Side-chain swaps in a nanobody against an Aquimarina MepB family protein

The target, a MepB family protein from Aquimarina: MCILTISDPTVLWLKEQVYDSCGFELTAYQEEEESSAYCAARFKLNGKTTIFRKAKITPKKTGQFVTVWKRNEKGVTVPFQETDQIDLVVIFVASGHQKGTFIFPGRILIEKKIISSAHIEGKRGIRVYPPWDAPKSKQAIQTQKWQCLYFVSLDSLLTTEIEQLKKKYK

The starting binder, a nanobody (VHH): QVQLQESGGGLVQAGGSLRLSCAVSGIDFPPDLMYWYRQAPGKQRELVAIIDIDGDKDYADSAKGRFTISRDNTKNTVYLQMDNLKPEDTAVYYCNADDDDDDYWGQGTQVTVSS

Folding the sequences together gives this model.
């Protein structure tokens, strides 16, 4: 019997202030040594295998950067794989008083070539664009557009935001 | 058009050192991720080192403790300092940049470590 201990303050805040309010059960929490600068963790949320990261604002570029890699059995850093059976990738973003999460289904990240499939190697890091960022390049604007389909604001945690979270986690 | 140019390869005795450079041109801002890969004859290309735009870095186990990746964002250049070289480090070393949805590769530079 393992007692669930959540060491990351952001995941703990999410559990206590958000997931518990939605009636979501968080289990099997583990910190990941890889990408520790991005608060790397994994856990199950209502039994769904979830990879967690906190993105970082970087100088001179719009959006926030996050690493999304693991180590394989040989200790080599690789992108996540379709065979890892990841249900969700949750990326927490914050800027000043604004905060929120991207809640990406694994299938969407496979489609976007971020999680590896049999013939296409994924990515070890991505840039995410919350709605409050204003990217200027055509490609970044298109990236923000699809990413924001999976974004939920956590600024106020109103009933509408709780309902949005429940929909994203279905 | 984005171009990556590696330099600094060559022949070196085992135990020696080399410093590889990769200059990135044709881009307005530094790439989010820069990589060094290597490929020995008859083998698959393998990751050596990664550095992100903030300078956070990671290494393949074969490189830890001997190789150091760094970057200079004012020059759009990434470096691989290779110390205590071994014959098994002999390979073509490739620079790779990953920026948004774009993936760019250099032509490679040969490193040969004699015993």
């Amino acid at each position: 019997m393992c007692i669930l201990t959540i060491s990351d303050p952001t995941v703990l805040w999410l559990k206590e202030q958000v997931y518990d309010s939605c009636g979501f059960e968080l289990t099997a929490y583990q910190e990941e040594e890889e990408s520790s600068a991005y608060c790397a963790a994994r856990f199950k949320l209502n039994g769904k295998t979830t990879i967690f990261r906190k993105a970082k604002i970087t100088p001179k570029k719009t959006g926030q950067f996050v690493t999304v890699w693991k180590r394989n059995e040989k200790g080599v850093t690789v992108p996540f794989q379709e065979t890892d059976q990841i249900d969700l990738v949750v990326i927490f973003v914050a800027s000043g008083h604004q905060k929120g999460t991207f809640i990406f289904p694994g299938r969407i990240l496979i489609e976007k070539k971020i999680i590896s499939s049999a013939h296409i190697e994924g990515k070890r890091g991505i840039r995410v664009y919350p709605p409050w960022d204003a990217p200027k390049s055509k490609q970044a604007i298109q990236t923000q557009k699809w990413q924001c389909l999976y974004f939920v604001s956590l600024d106020s945690l109103l009933t509408t935001e709780i309902e949005q979270l429940k929909k994203k986690y279905k | 058009q984005v171009q990556l140019q590696e330099s600094g390869g060559g022949l070196v005795q085992a135990g020696g050192s080399l410093r590889l450079s990769c200059a990135v041109s044709g881009i307005d801002f530094p790439p989010d991720l820069m990589y060094w890969y290597r490929q020995a004859p008859g083998k698959q290309r393998e990751l050596v080192a990664i550095i992100d735009i903030d300078g956070d870095k990671d290494y393949a186990d074969s490189a830890k403790g001997r190789f150091t990746i760094s970057r200079d964002n004012t020059k759009n250049t990434v470096y691989l300092q290779m110390d205590n070289l071994k014959p098994e480090d002999t390979a073509v070393y490739y620079c790779n940049a990953d920026d948004d949805d774009d993936d760019y590769w250099g032509q490679g530079t040969q490193v040969t470590v004699s015993s």

All structures and binding outcomes here are computed predictions, not measurements. Numbering runs sequentially along each chain and follows no antibody scheme.

The target site is rich in basic residues: K56, K60, K61, K123 and R124 in loops, and R71 and R127 on strands. Among them lie the aromatics Y38, F65 and W69, while a helix contributes Q139, A140 and T143. The nanobody meets this surface with all three CDRs and some framework. Every swap is in the binder, and each variant is built on the best design so far, called the parent.

1. P31L and Y35F are both in CDR1, where P31 grazes target K61 and Y35 rests against target R124. Against the target, this form is predicted to perform on a par with the parent, which stays. L31 has no lasting contact, F35 only brushes R124, and binder P30 loses its backbone hydrogen bond to K61. A new contact between binder L33 and target W69 may offset this.

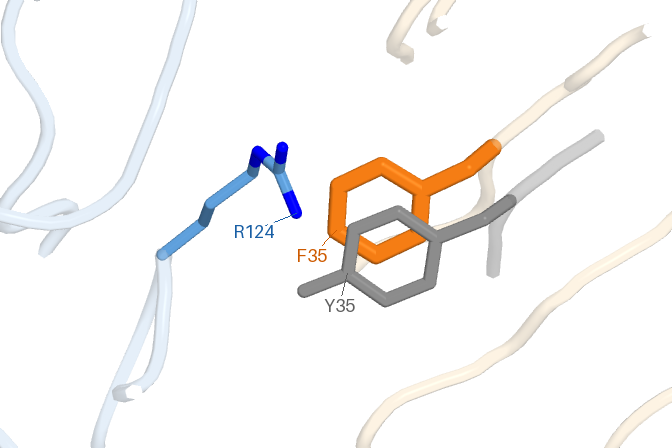
Y35F beside target R124, with the old side chain gray, the new one orange and the target blue. In every panel, a dashed line is a polar contact in that particular model; the text follows the consensus of the predictions, so the two can differ.

2. D98F and D102T remove acids from CDR3: D98 forms a salt bridge with target K123, and D102 skims target Q139. For this pair, the model expects binding to hold, and the parent is unchanged. F98 lies against K123, T102 still skims Q139, and binder D100 loses its backbone hydrogen bond to K123. A ring along the lysine's carbon chain may make up for the charge pair.

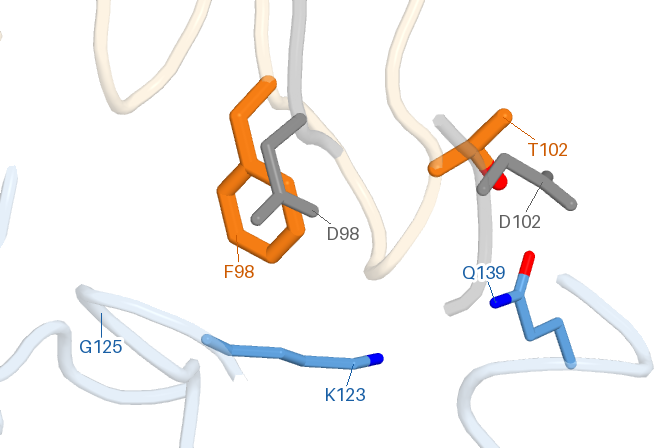
D98F and D102T with target K123, G125 and Q139.

3. F29W enlarges a CDR1 ring that leans on target K60 and K61, while D99G removes a CDR3 acid paired with K61. The model reports essentially unaltered binding, so neither is kept. W29 touches only K61, and G99 makes faint contact with target K123. The D99 salt bridge seems dispensable, unless the tryptophan masks its loss.

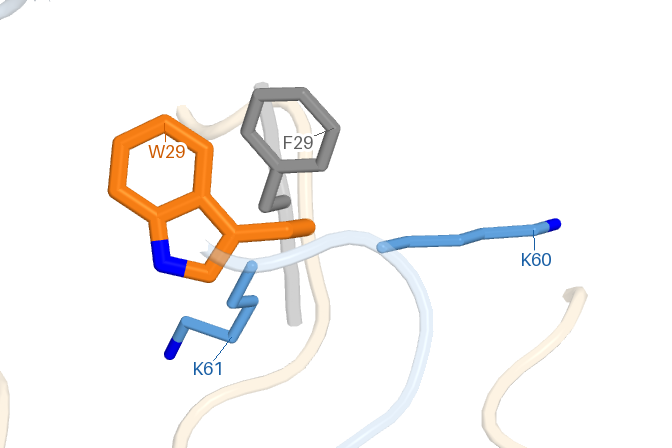
F29W with target K60 and K61.

4. D52E lengthens a CDR2 acid that hydrogen-bonds to target Y38. The D52E form performs better than the parent in the prediction and takes its place. E52 keeps the hydrogen bond and now also presses against target Y38 and F65. The extra methylene probably lets it reach these rings without giving up its polar partner.

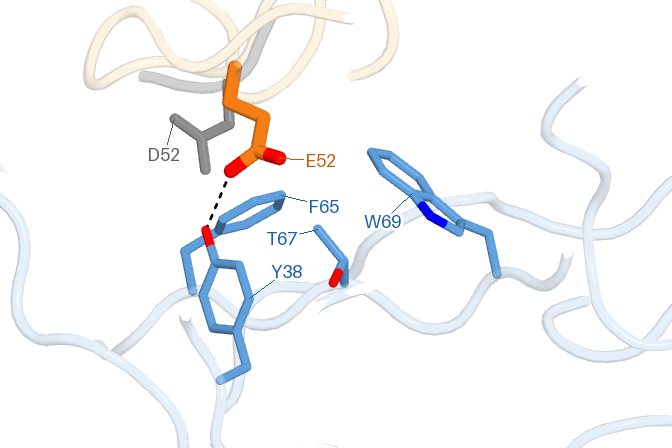
D52E with target Y38, F65, T67 and W69.

5. D32E comes with D100S. In CDR1, D32 forms salt bridges with target K61 and R127 and touches F65; in CDR3, D100 contacts target Q139 and hydrogen-bonds to T143 and, through backbone, K123. The model expects binding to fall, and both are dropped. E32 retains only F65, while S100 merely grazes target R127 and Y129. Binder F29, E52 and D56 also lose contact with target K61, F65 and K56, respectively. The lost polar interactions are a plausible cause, but either swap could be responsible.

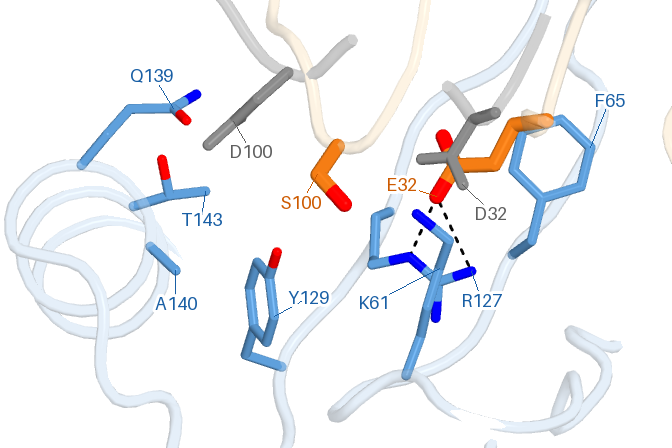
D32E and D100S with target residues including K61, F65, R127, Q139 and T143.

6. F29D replaces the CDR1 ring resting on target K61, and D56S removes a CDR2 salt bridge to target K56. The prediction is improved binding, making this the new parent. D29 still lies against K61, and S56 has no stable partner. An acid may suit the lysine-rich loop better than a ring, although no new salt bridge appears and the two swaps are not separated.

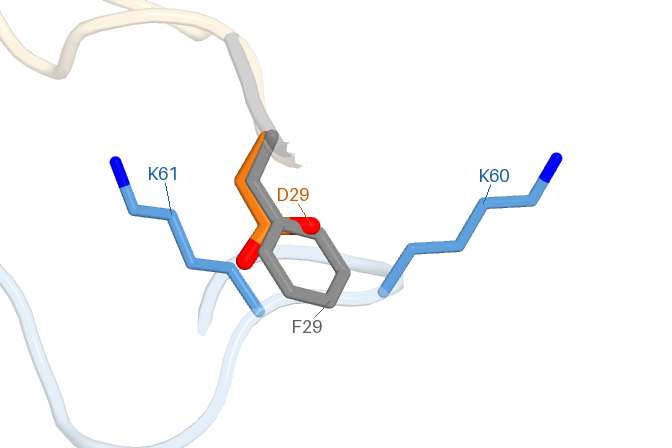
F29D with target K60 and K61.

7. Y35E changes the CDR1 tyrosine lying against target R124, and D98T changes the CDR3 acid paired with target K123. This form is predicted to perform worse than the parent and is set aside. E35 gains a salt bridge to R124, T98 hardly reaches target G125, and the backbone hydrogen bond to K123 passes from binder D100 to D101. The new charge pair apparently does not repay the combined loss of the ring and the old pair.

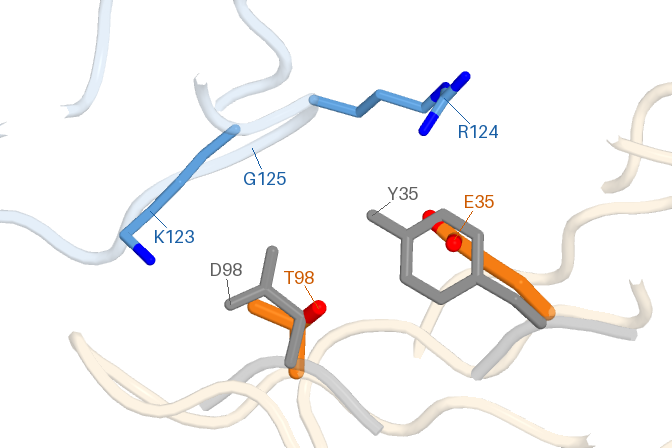
Y35E and D98T with target K123, R124 and G125.

8. D32Y, on its own, replaces the CDR1 acid that bridges target K61 and R127 beside F65. The model expects binding to fall sharply, so D32 stays. Y32 sits against target T58 and F65, but the salt bridges are gone. Binder D29 and P30 let go of K61, and framework L47 leaves target V76. Although binder D100 picks up K61, a bulky neutral ring seems a poor substitute for a small acid between positive charges.

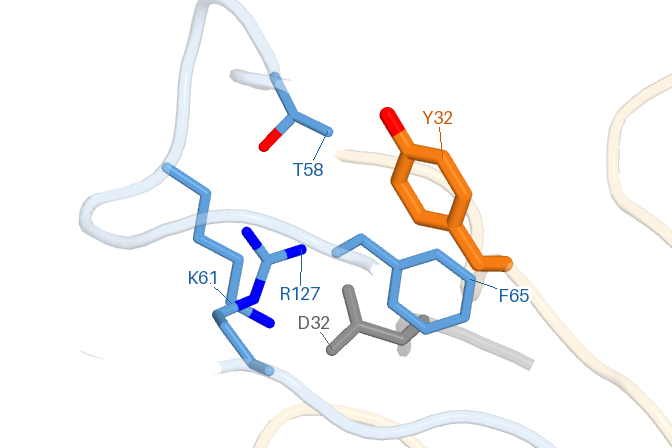
D32Y with target T58, K61, F65 and R127.

9. D32K reverses the charge facing target K61 and R127, and I53S shrinks a CDR2 residue resting on target T58. The model reports severely impaired binding, and the parent stands. K32 touches target T58 and F65 without salt bridges, S53 has no steady partner, and binder D29, P30 and L47 lose the same contacts as with D32Y. New contacts to target K60, W69 and T77 appear elsewhere. Losing the acid could explain much of the drop, with repulsion and I53S possibly adding to it.

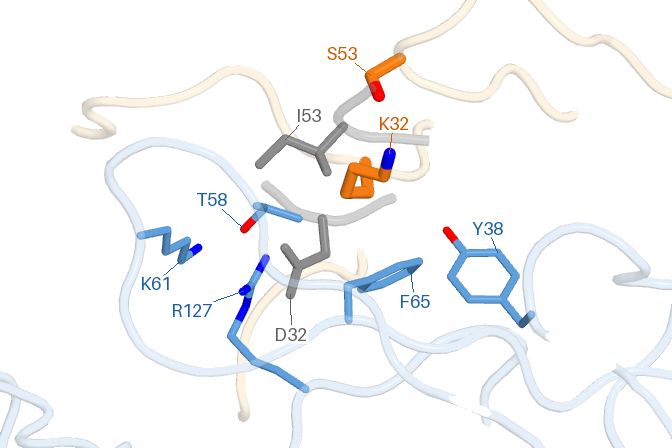
D32K and I53S with target Y38, T58, K61, F65 and R127.

10. I53Q alters the CDR2 contact with target T58, and D102Q alters a CDR3 acid that just reaches target K123 and Q139. In the model, this form performs worse than the parent and is not kept. Q53 hydrogen-bonds to T58 and Q102 settles against Q139, but binder E52 loses target F65 and binder D100 loses its backbone bond to K123. Those indirect losses may outweigh the local gains.

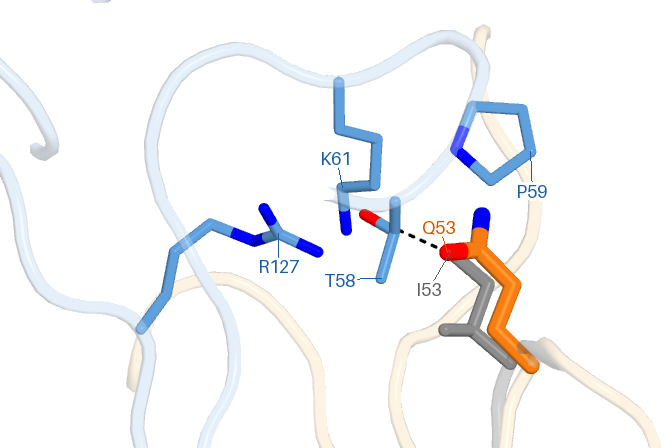
I53Q with target T58, P59, K61 and R127.

11. D103N neutralizes a CDR3 residue with no persistent target contact. Binding is expected to hold, and the parent keeps D103. N103 makes no lasting contact either, which probably explains why the charge matters little.

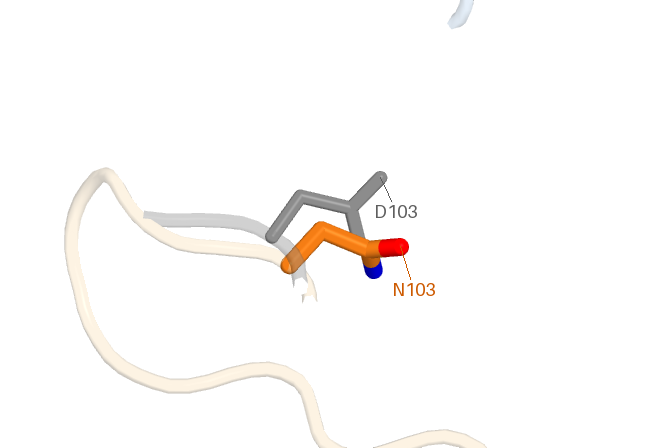
D103N, with no target residue near enough to draw.

12. K57P in CDR2 is combined with D103N in CDR3; neither old residue has a steady partner on the target. The model's output is improved binding, and both swaps enter the parent. Neither new residue engages the target. Binder D54 loses its salt bridge to target K56 and binder D58 approaches the like-charged target E34, so the contacts do not explain the gain. Since D103N alone changes little, K57P or the combination is the likely source, perhaps by stiffening CDR2 or removing a positive charge near a basic site.

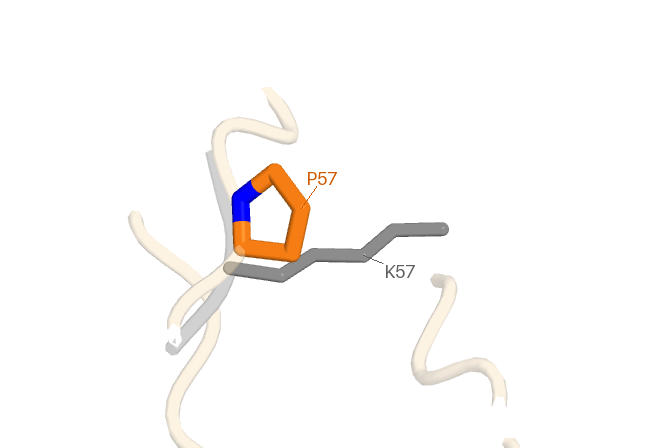
K57P, with no target residue within drawing range.

13. D32E lengthens the CDR1 acid at target K61, F65 and R127, while D101H replaces a CDR3 acid lying against target Q139. This form is predicted to perform far worse than the parent and is discarded. E32 keeps the salt bridges this time, and H101 touches target Q139 and T143. Binder D54 regains target K56, but E52 loses F65, and D100 loses target K123 and Q139. Preserving the charge at 32 is apparently not enough; either larger side chain may displace its neighbors.

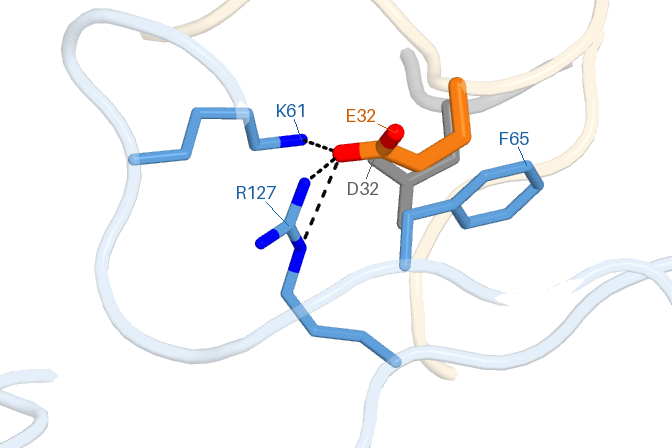
D32E with target K61, F65 and R127.

14. E52D shortens the CDR2 glutamate that hydrogen-bonds to target Y38 and leans on Y38 and F65. The model expects binding to fall, so E52 remains. D52 keeps the hydrogen bond but loses the ring packing, while binder I50 and D54 recover target R124 and K56, respectively. This mirrors variant 4 and supports the idea that reach matters here.

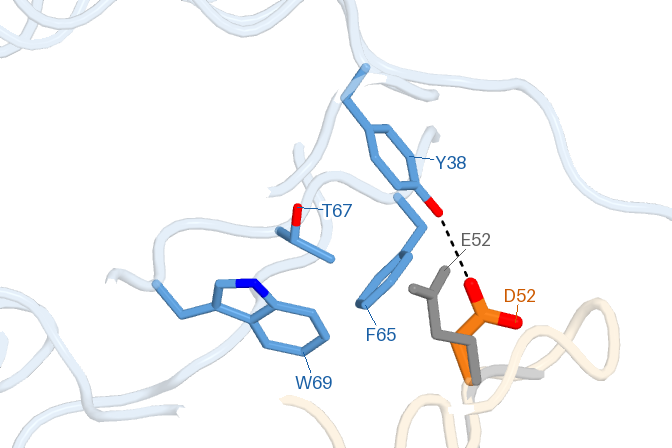
E52D with target Y38, F65, T67 and W69.

15. L33D puts an acid where CDR1 nestles against target F65 and R124, and D100L replaces the CDR3 acid contacting target K123, Q139 and T143. The prediction is greatly impaired binding, and neither is carried forward. The nanobody shifts on the target, D33 makes only glancing contacts, and binder L47 leaves target V76. L100 keeps the backbone bond and touches target Q139 and A140, but loses T143. Placing a carboxylate against F65 is plausibly costly, though D100L may share the blame.

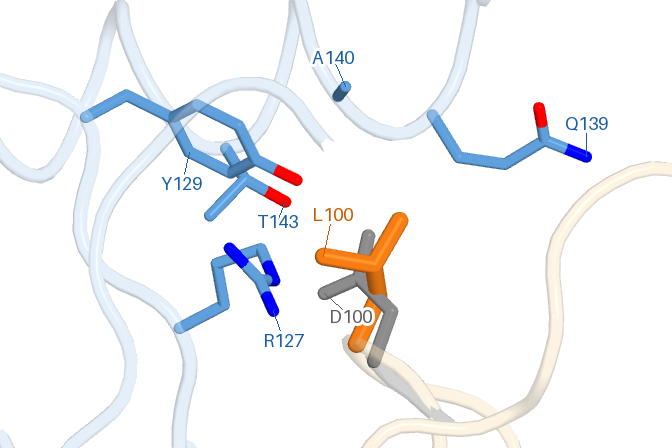
D100L with target R127, Y129, Q139, A140 and T143.

16. D29S removes the CDR1 charge beside target K61, and E52D again shortens the CDR2 residue on target Y38 and F65. This form performs far worse than the parent in the model and is dropped. S29 still touches K61, and D52 keeps only its hydrogen bond. The fall exceeds that of E52D alone, suggesting that the charge on D29 helps even without a salt bridge.

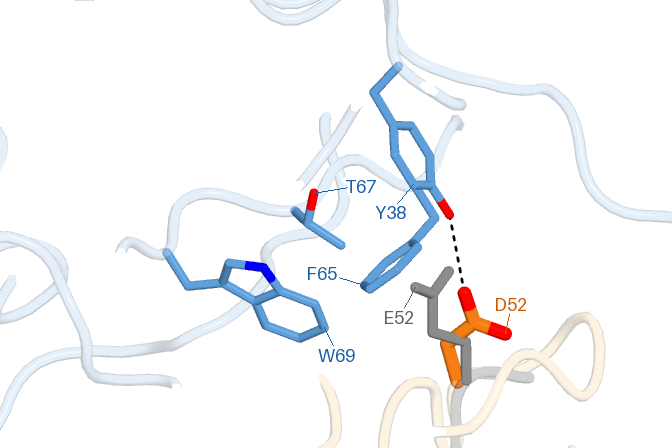
E52D among target Y38, F65, T67 and W69.

17. D100T changes the CDR3 acid that contacts target Q139, hydrogen-bonds to T143 and shares a backbone bond with K123. The model expects binding to hold, and the parent is retained. T100 keeps the backbone bond, while binder D101 and D102 gain hydrogen bonds to T143 and Q139, respectively. The neighboring acids appear able to take over the helix contacts.

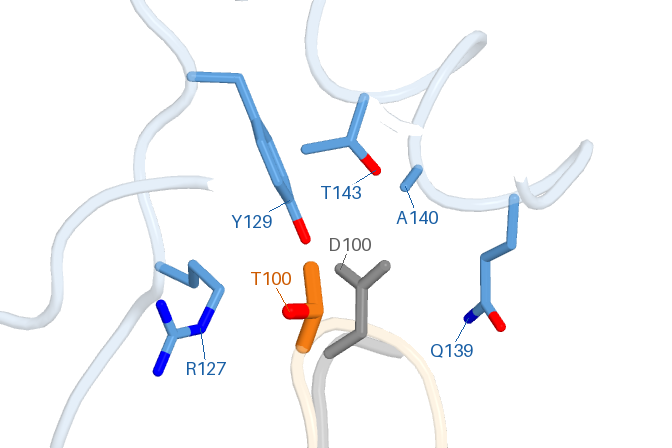
D100T with target R127, Y129, Q139, A140 and T143.

The best design overall is variant 12, carrying F29D, D52E, D56S, K57P and D103N. It is predicted to bind far better than the starting nanobody, with a confidently modelled interface.

Its sequence: QVQLQESGGGLVQAGGSLRLSCAVSGIDDPPDLMYWYRQAPGKQRELVAIIEIDGSPDYADSAKGRFTISRDNTKNTVYLQMDNLKPEDTAVYYCNADDDDDNYWGQGTQVTVSS

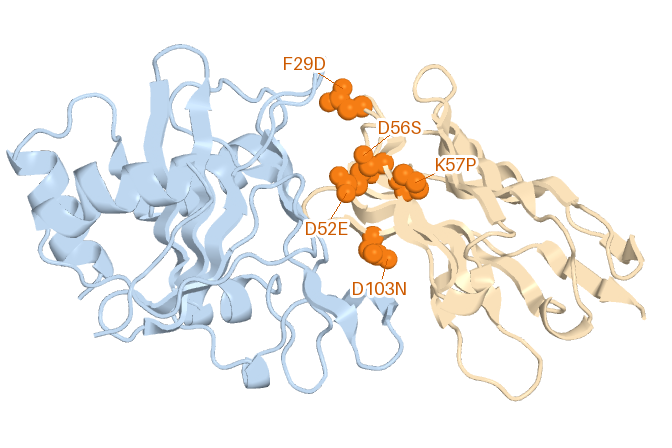
The final complex, with the target pale blue, the binder pale orange and the side chains that differ from the start as orange spheres.

The predictions favor a binder with well-placed acids around a patch of hydrophobic packing. The clearest preferences are a short aspartate at binder position 32, between target K61 and R127, and a longer glutamate at 52, reaching target Y38 and F65. An acid at 29 also appears useful, as does proline at 57, though the latter is only seen together with N103.

The favored design keeps hydrophobic L33 on target F65 and R124, I53 on target T58, and framework L47 on target V76. Its CDR3 meets target K123 and the helix, but is more forgiving: variants with F98, G99, T100 or T102 hold their predicted binding.

The predictions argue against replacing D32, since every variant that does so fares worse, and against shortening E52. Polar residues at 33 or 53 and an acid at 35 also look risky, though that evidence comes from paired swaps. A new salt bridge or hydrogen bond is best judged together with the contacts lost around it.